Target, the anti-sigma factor antagonist from Amycolatopsis: MATAETGFSLTVSDGARVVVTGELDLVTSPKLQEALAELVEAGTPAIEADLTGVTFFDSSALNVLLQTQKLVGEREVTLTISPSRQVRRVIDLTGVAEQFTLA
Starting binder, a nanobody numbered sequentially along the chain: QVQLQESGGGLVQAGGSLRLSCAASGSISGVEIQGWYRQAPGKQRELVAHSITGGYQFYADSVKGRFTISRDNAKNTVYLQMNSLKPEDTAVYYCNAFPLARGEPLESYWGQGTQVTVSS

Folding the sequences together gives this model.
Amino acid sequence: MATAETGFSLTVSDGARVVVTGELDLVTSPKLQEALAELVEAGTPAIEADLTGVTFFDSSALNVLLQTQKLVGEREVTLTISPSRQVRRVIDLTGVAEQFTLA
Amino acid sequence: QVQLQESGGGLVQAGGSLRLSCAASGSISGVEIQGWYRQAPGKQRELVAHSITGGYQFYADSVKGRFTISRDNAKNTVYLQMNSLKPEDTAVYYCNAFPLARGEPLESYWGQGTQVTVSS
């Protein structure tokens, strides 16, 4: 069930895809971190983070993605991120786009 | 408005060290990412390092192991310790800050730059 943060939702489908809608901030980003870490720990070979429904994205969320990318880069796991316009703009403006596989 | 002031640049021999400082002032609420870019003559400005709130640090591959970014939140200042300097590190180094607060424009702020020259 989504948290009390208005509009926030996170679901995991088929053990490989994490779908987020709403805001990713200090309160909600730990949920994304936990979901992605569980998929990496399970040895999921191709993880998809569908952030196309994300309307706000701050440094806590960026940290989650960067930490996850480091983990998968040390293993035979791939992470593909589908950004919303807001997420993509933050990634572009912070100069870290080359760290990620963006769909 | 955020103002950024770099200091610590200069001339140094290859193998030497420098420490750059970037102090942020003004309307600094919500500044989440602060770091360093550099621009060598005739080249595009490139990312060197970021300090991201929450403790994550990012480094360009060309400087990993030689440069260390640190942050003093009480002073709103980031530092770049540059060791084992090479002539190819010669550039103007710019401080950058990027606020990620709700309701704020997605804008980055830049300092005036500080010259680093590494002689062989």

All structures and outcomes below were computed by models, and no experiment has yet tested any of them.

The first mutant carried a single substitution, E32D, in CDR1. Glu32 of the binder hydrogen-bonded to the target's Ser59 and rested against it. The complex formed by the target and the binder bearing E32D was predicted to be about as tight as with the incumbent, which therefore stayed in place. Asp32 kept both the hydrogen bond and the contact with Ser59. Both side chains are acidic and differ by one carbon in length, which probably explains the small effect.

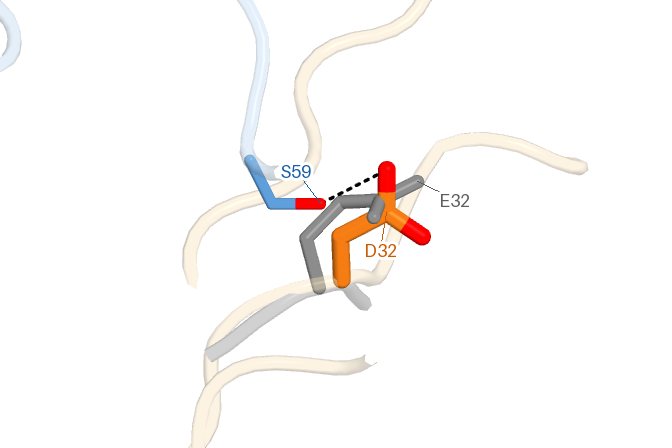
E32D, with the old side chain in gray, the new one in orange and the target's Ser59 in blue. Only one of the repeated predictions is pictured each time, with dashes for its possible hydrogen bonds; the text goes by what most predictions agree on, which may be fewer bonds.

The next mutant combined I52F in CDR2 with G103Y in CDR3. Ile52 touched the target's Ser59 and Asn63, while Gly103 had no steady contact with the target. Here I52F and G103Y together raised predicted binding, and the double mutant became the incumbent. Phe52 now reached Ser59, Leu62, Asn63 and Leu66; Tyr103 still made no steady contact. Elsewhere, the binder's Ile33 moved from Thr94 to Ser59, and Tyr56 lost Leu66. The larger aromatic ring at 52 likely covered more nonpolar surface, but the two substitutions were not separated.

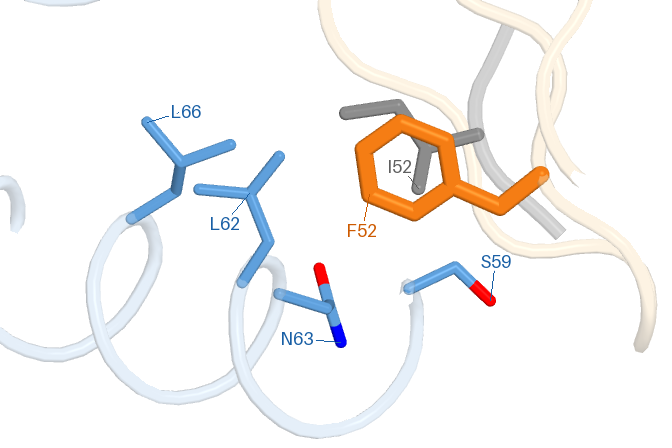
I52F beside the target's Ser59, Leu62, Asn63 and Leu66.

E32D was then made on the new incumbent. There, Glu32 hydrogen-bonded to both the side chain and the backbone of Ser59, and it also sat near the target's Asp58, a residue of like charge. It was E32D that was being evaluated, and the resulting binder was predicted to be looser than the incumbent, which was retained. Asp32 kept both hydrogen bonds and lay against Ser59, no longer close to Asp58. These contacts do not explain the loss.

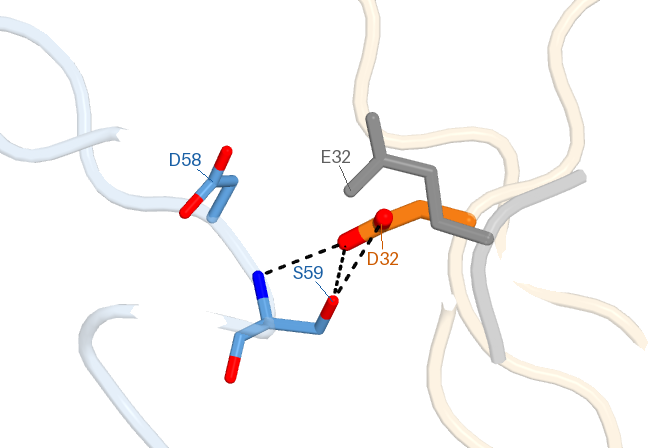
E32D beside the target's Asp58 and Ser59.

L106D changed a CDR3 residue. Leu106 lay against the target's Arg89 and Val90. The call for L106D was that predicted binding was far down, and the incumbent stood. The model could not settle the mutant on the target, so no new contacts can be read. A likely reason is that a charged side chain was a poor substitute for a nonpolar one beside Val90.

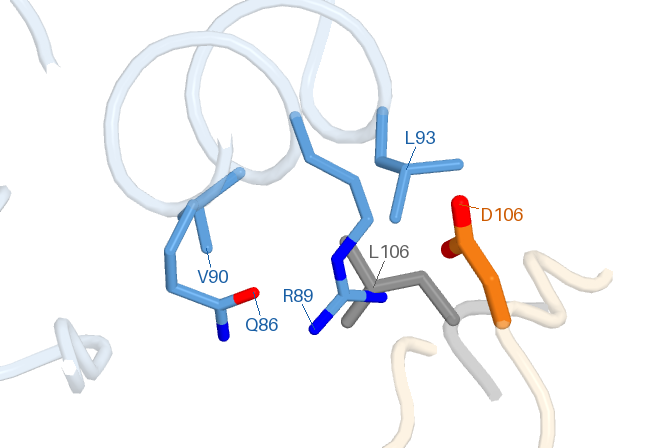
L106D beside the target's Gln86, Arg89, Val90 and Leu93.

F98S, also in CDR3, replaced a phenylalanine that touched the target's Leu93 and Thr94. Regarding the target, the F98S mutant was predicted to be a far worse binder than the incumbent, which was kept. No dependable placement emerged for the mutant. Serine is small and polar, so it probably gave up the nonpolar contact with Leu93.

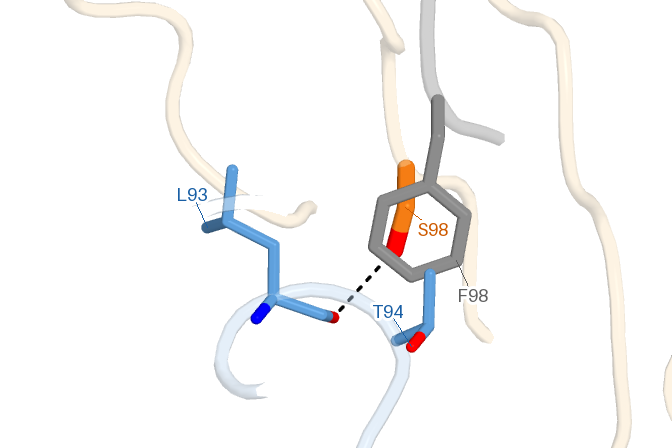
F98S beside the target's Leu93 and Thr94.

The following mutant paired G54D in CDR2 with L100F in CDR3. Gly54 had no steady contact with the target; Leu100 touched Asp58 and Val90. Predicted binding after G54D and L100F was stronger, and this mutant became the incumbent. Asp54 hydrogen-bonded to Asn63, while Phe100 touched Asp58, Ser59 and Val90. The binder's Tyr56 also regained Leu66. The new polar contact and the larger aromatic surface may both have helped, but their shares are unknown.

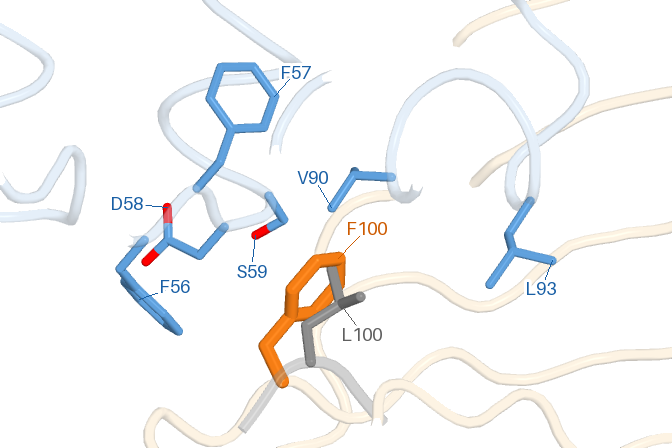
L100F beside the target's Phe56, Phe57, Asp58, Ser59, Val90 and Leu93.

F100Q and L106F were introduced together in CDR3. Phe100 touched the target's Asp58, Ser59 and Val90; Leu106 touched Arg89, Val90 and Leu93. The complex formed by the target and the binder bearing F100Q and L106F was predicted to be far looser than with the incumbent, which remained. Gln100 touched Asp58 and hydrogen-bonded to the backbone of Ser59, but lost Val90. Phe106 touched Asp58, Val90, Leu93 and Thr94, and its backbone hydrogen-bonded to Arg89. The binder's Glu32 lost its hydrogen bonds to Ser59, which may account for part of the drop.

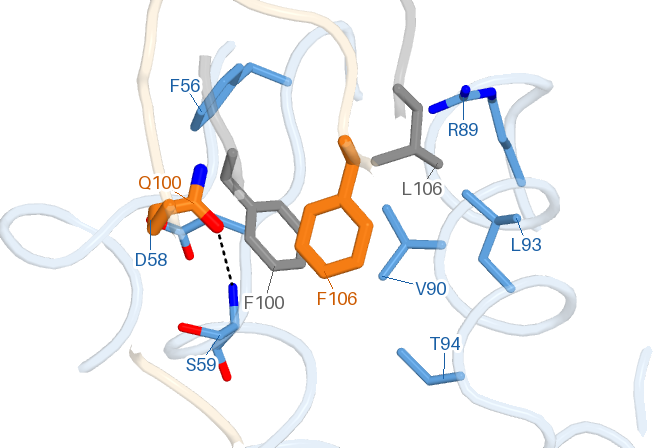
L106F and F100Q beside the target's Phe56, Asp58, Ser59, Arg89, Val90, Leu93 and Thr94.

Another mutant joined Y56R in CDR2 to F100W in CDR3. Tyr56 lay across the target's Asn63, Leu66 and Gln67, and Phe100 touched Asp58, Ser59 and Val90. Here Y56R and F100W together sharply lowered predicted binding, and the incumbent was unchanged. With no trustworthy pose, the contacts cannot apportion the blame. Trading an aromatic ring for a charged chain beside Leu66 is one plausible cause.

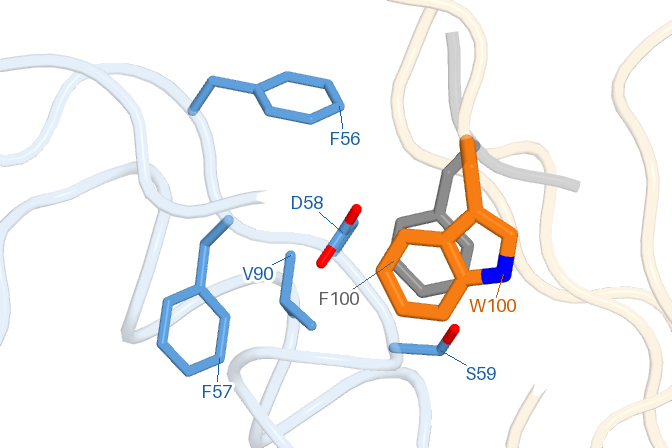
F100W beside the target's Phe56, Phe57, Asp58, Ser59 and Val90.

H50N and F52Q, both in CDR2, came next. The side chain of His50 hydrogen-bonded to the backbone of the target's Thr94 and also touched that residue; Phe52 touched Ser59, Leu62, Asn63 and Leu66. It was H50N with F52Q that was being evaluated, and the resulting binder was predicted to be far looser than the incumbent, which was kept. The mutant's position on the target was too uncertain to interpret. Polar glutamine probably suited Leu62 and Leu66 less well than phenylalanine, though H50N may have contributed.

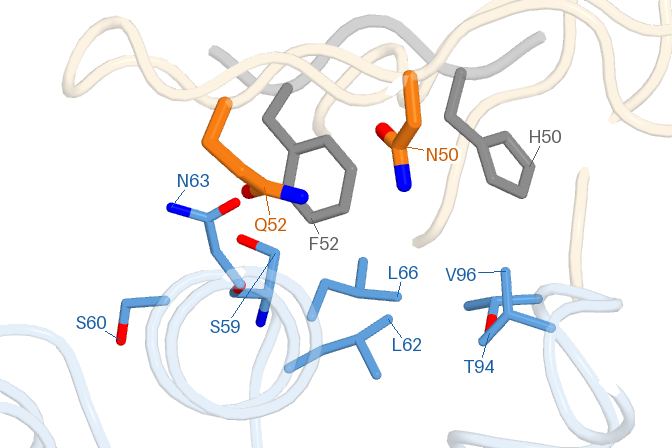
F52Q and H50N beside the target's Ser59, Ser60, Leu62, Asn63, Leu66, Thr94 and Val96.

F100L was paired with A101G in CDR3. Phe100 touched the target's Asp58, Ser59 and Val90, while Ala101 made only slight contact with Phe56. The call for F100L and A101G was that predicted binding was far down, and the incumbent held. Leu100 touched only Ser59, and Gly101 kept the slight contact with Phe56. The binder's Arg102 also lost its packing against Glu23. The smaller side chain at 100 likely covered less of the target, but the pair leaves its share open.

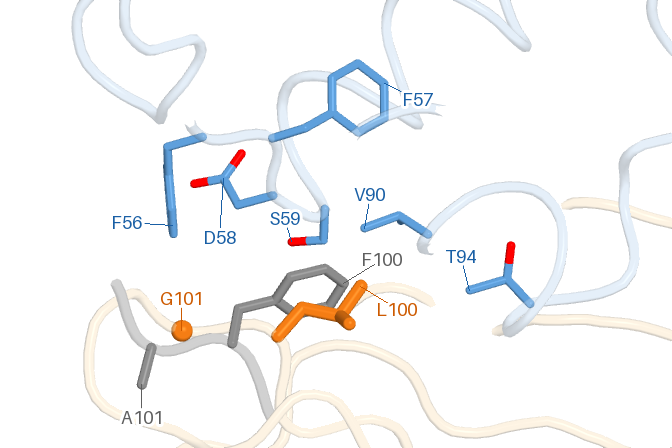
F100L and A101G beside the target's Phe56, Phe57, Asp58, Ser59, Val90 and Thr94.

F100P tested position 100 alone, where Phe100 had the same three contacts: Asp58, Ser59 and Val90. Regarding the target, the F100P mutant was predicted to be a far worse binder than the incumbent, which stayed. The model gave no reliable arrangement for the complex. Proline has no aromatic ring and stiffens the backbone, and either property could have been responsible.

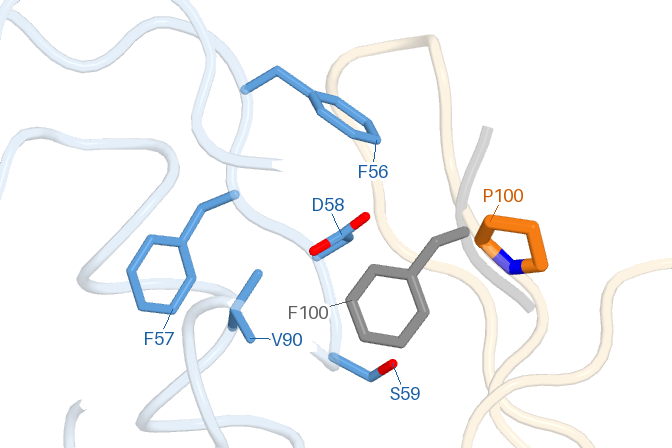
F100P, laid onto the earlier design's pose, beside the target's Phe56, Phe57, Asp58, Ser59 and Val90.

F98L replaced the CDR3 phenylalanine that touched the target's Leu93 and Thr94. Predicted binding after F98L was stronger, and the mutant became the incumbent. Leu98 made only light contact with the same two residues, so the contacts do not explain the gain. They show only that a smaller side chain was accepted here when it stayed nonpolar.

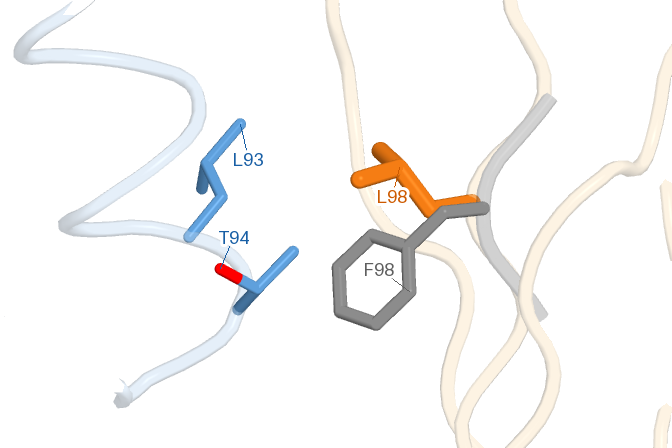
F98L beside the target's Leu93 and Thr94.

Y56F removed one hydroxyl group from a CDR2 side chain that lay across the target's Asn63, Leu66 and Gln67. The complex formed by the target and the binder bearing Y56F was predicted to be tighter than with the incumbent, and the mutant took its place. Phe56 touched the same three residues. The hydroxyl had made no listed hydrogen bond to the target, so losing it may have spared the cost of burying a polar group.

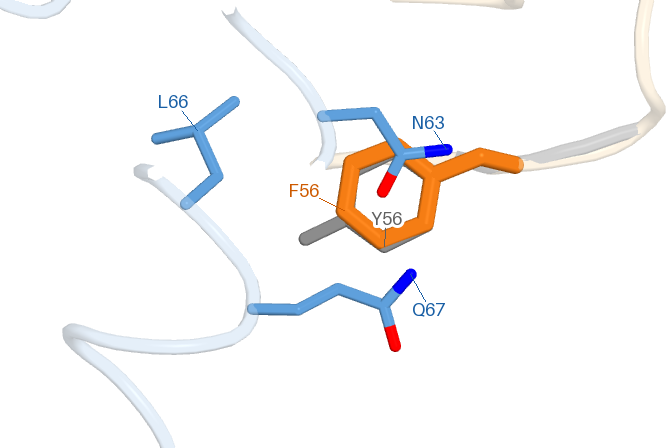
Y56F beside the target's Asn63, Leu66 and Gln67.

E32D was next combined with A101R. Glu32 hydrogen-bonded to the side chain and backbone of Ser59, touched that residue and sat near like-charged Asp58; Ala101 only grazed Phe56. Here E32D and A101R together lowered predicted binding, and the incumbent remained. Asp32 kept its contact with Ser59 and one hydrogen bond to it, but lost the one to its backbone. Arg101 still only grazed Phe56. The missing hydrogen bond may have mattered, though A101R could also have contributed.

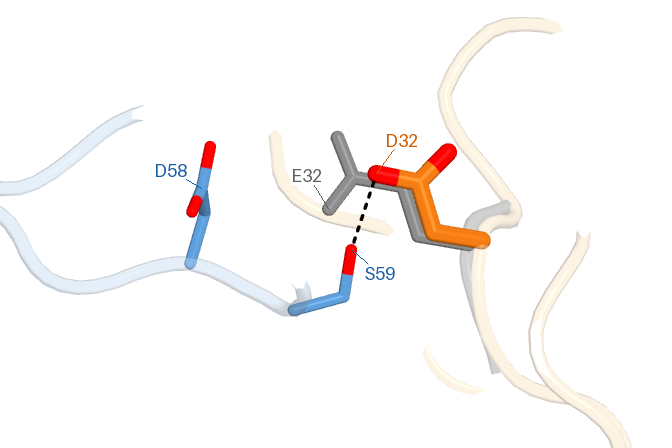
E32D beside the target's Asp58 and Ser59.

E32K and L106D were made together. Glu32 had the same contacts with Ser59 and the same closeness to Asp58. Leu106 touched Arg89, Val90 and Leu93, and its backbone hydrogen-bonded to Arg89. It was E32K with L106D that was being evaluated, and the resulting binder was predicted to be far looser than the incumbent, which was kept. Lys32 made only slight contact with Ser59. Asp106 formed a salt bridge with Arg89 but lost Val90 and Leu93. Elsewhere, Leu98 gained Thr94, Phe100 lost Phe57, and Arg102 lost its packing against Glu23. The salt bridge apparently did not repay the lost contacts.

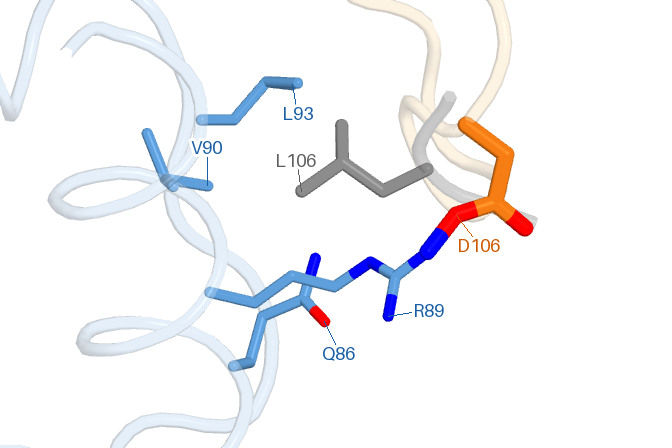
L106D beside the target's Gln86, Arg89, Val90 and Leu93.

E32D was then tested alone on this incumbent, whose Glu32 still held Ser59 through two hydrogen bonds and lay near Asp58. The call for E32D was that predicted binding was down, and the incumbent stood. Asp32 made only faint contact with Ser59, with neither hydrogen bond retained. Its shorter side chain probably held Ser59 less dependably.

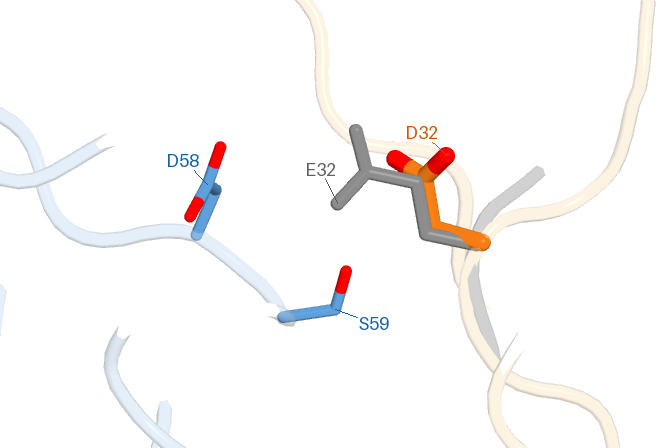
E32D beside the target's Asp58 and Ser59.

H50T in CDR2 was joined to L106F in CDR3. His50 touched the target's Thr94 and hydrogen-bonded to its backbone; Leu106 touched Arg89, Val90 and Leu93, with a backbone hydrogen bond to Arg89. Regarding the target, the mutant with H50T and L106F was predicted to be a far worse binder than the incumbent, which stayed. Thr50 only brushed Leu66, and Phe106 kept Val90 and Leu93 but lost Arg89. Tyr37 and Leu98 gained contact with Thr94, and Phe52 with Leu66, while Glu32 lost its packing on Ser59 and its hydrogen bond to that residue's backbone. The lost hydrogen bonds probably outweighed these gains.

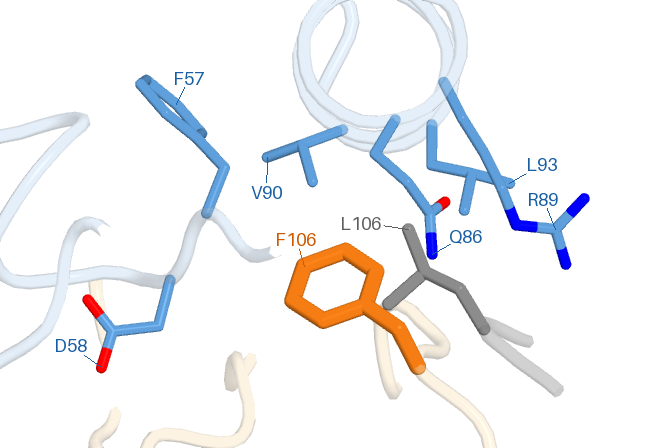
L106F beside the target's Phe57, Asp58, Gln86, Arg89, Val90 and Leu93.

F56Q and F58W changed two CDR2 positions. Phe56 touched the target's Asn63, Leu66 and Gln67; Phe58 touched Leu66, Val96 and Gln99. Predicted binding after F56Q and F58W was far weaker, and the incumbent was retained. Gln56 touched and hydrogen-bonded to Asn63 but lost Leu66 and Gln67, while Trp58 lost Val96. The whole pose shifted: the binder's Lys64 came near the target's like-charged Lys70, Ser108 met Leu93, and Glu32 lost its packing on Ser59 and its hydrogen bond to the backbone there. Less nonpolar contact around position 56 is a likely factor, but the shift blurs any single cause.

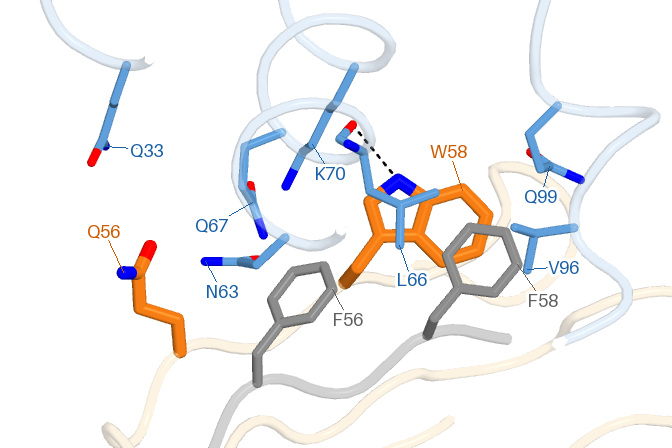
F58W and F56Q beside the target's Gln33, Asn63, Leu66, Gln67, Lys70, Val96 and Gln99.

L106G removed a side chain that touched the target's Arg89, Val90 and Leu93; the backbone at 106 also hydrogen-bonded to Arg89. The complex formed by the target and the binder bearing L106G was predicted to be far looser than with the incumbent, which was kept. No steady pose could be assigned. Glycine has no side chain to fill the space beside Val90 and Leu93, the probable reason for the drop.

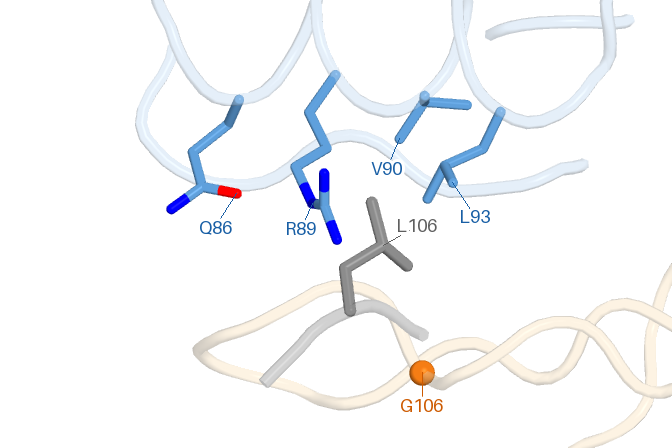
L106G beside the target's Gln86, Arg89, Val90 and Leu93.

The best design overall was therefore the incumbent that arose with Y56F. It carried I52F, G54D, Y56F, F98L, L100F and G103Y, and was predicted to bind far better than the starting binder.

Best design: QVQLQESGGGLVQAGGSLRLSCAASGSISGVEIQGWYRQAPGKQRELVAHSFTDGFQFYADSVKGRFTISRDNAKNTVYLQMNSLKPEDTAVYYCNALPFARYEPLESYWGQGTQVTVSS

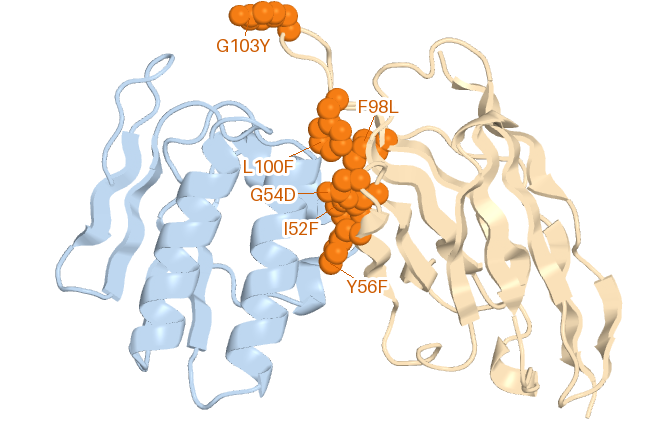
The whole final complex, with the target in pale blue, the binder in pale orange and the side chains that differ from the start as orange spheres.

For this target, the predictions favor a mostly nonpolar binder surface with polar contacts at a few set places. Position 106 wants leucine beside Val90 and Leu93: aspartate and glycine each failed alone, and phenylalanine failed only in company with other substitutions. Position 100 favors phenylalanine near Asp58, Ser59 and Val90. Proline failed alone there, while leucine, glutamine and tryptophan were tested only in combinations. Position 98 favors leucine over phenylalanine, and serine should be avoided.

In CDR2, phenylalanine is favored at 56 over tyrosine; arginine and glutamine there appeared only in losing pairs. Phenylalanine at 52 and aspartate at 54 belong to the best design, but each arrived with a partner, so their separate worth is unproven. His50 and Phe58 are best kept, with similar doubt, since their replacements were never tested alone.

Glu32 suits Ser59 despite its closeness to Asp58. Aspartate was neutral in the starting binder but unfavorable in the later ones. Arg102 forms salt bridges with Glu23 and Asp25, a sound match of charges that was never challenged by substitution. Above all, the predictions advise against polar or undersized side chains facing Val90 and Leu93, even when, as with Asp106, a new salt bridge comes in return.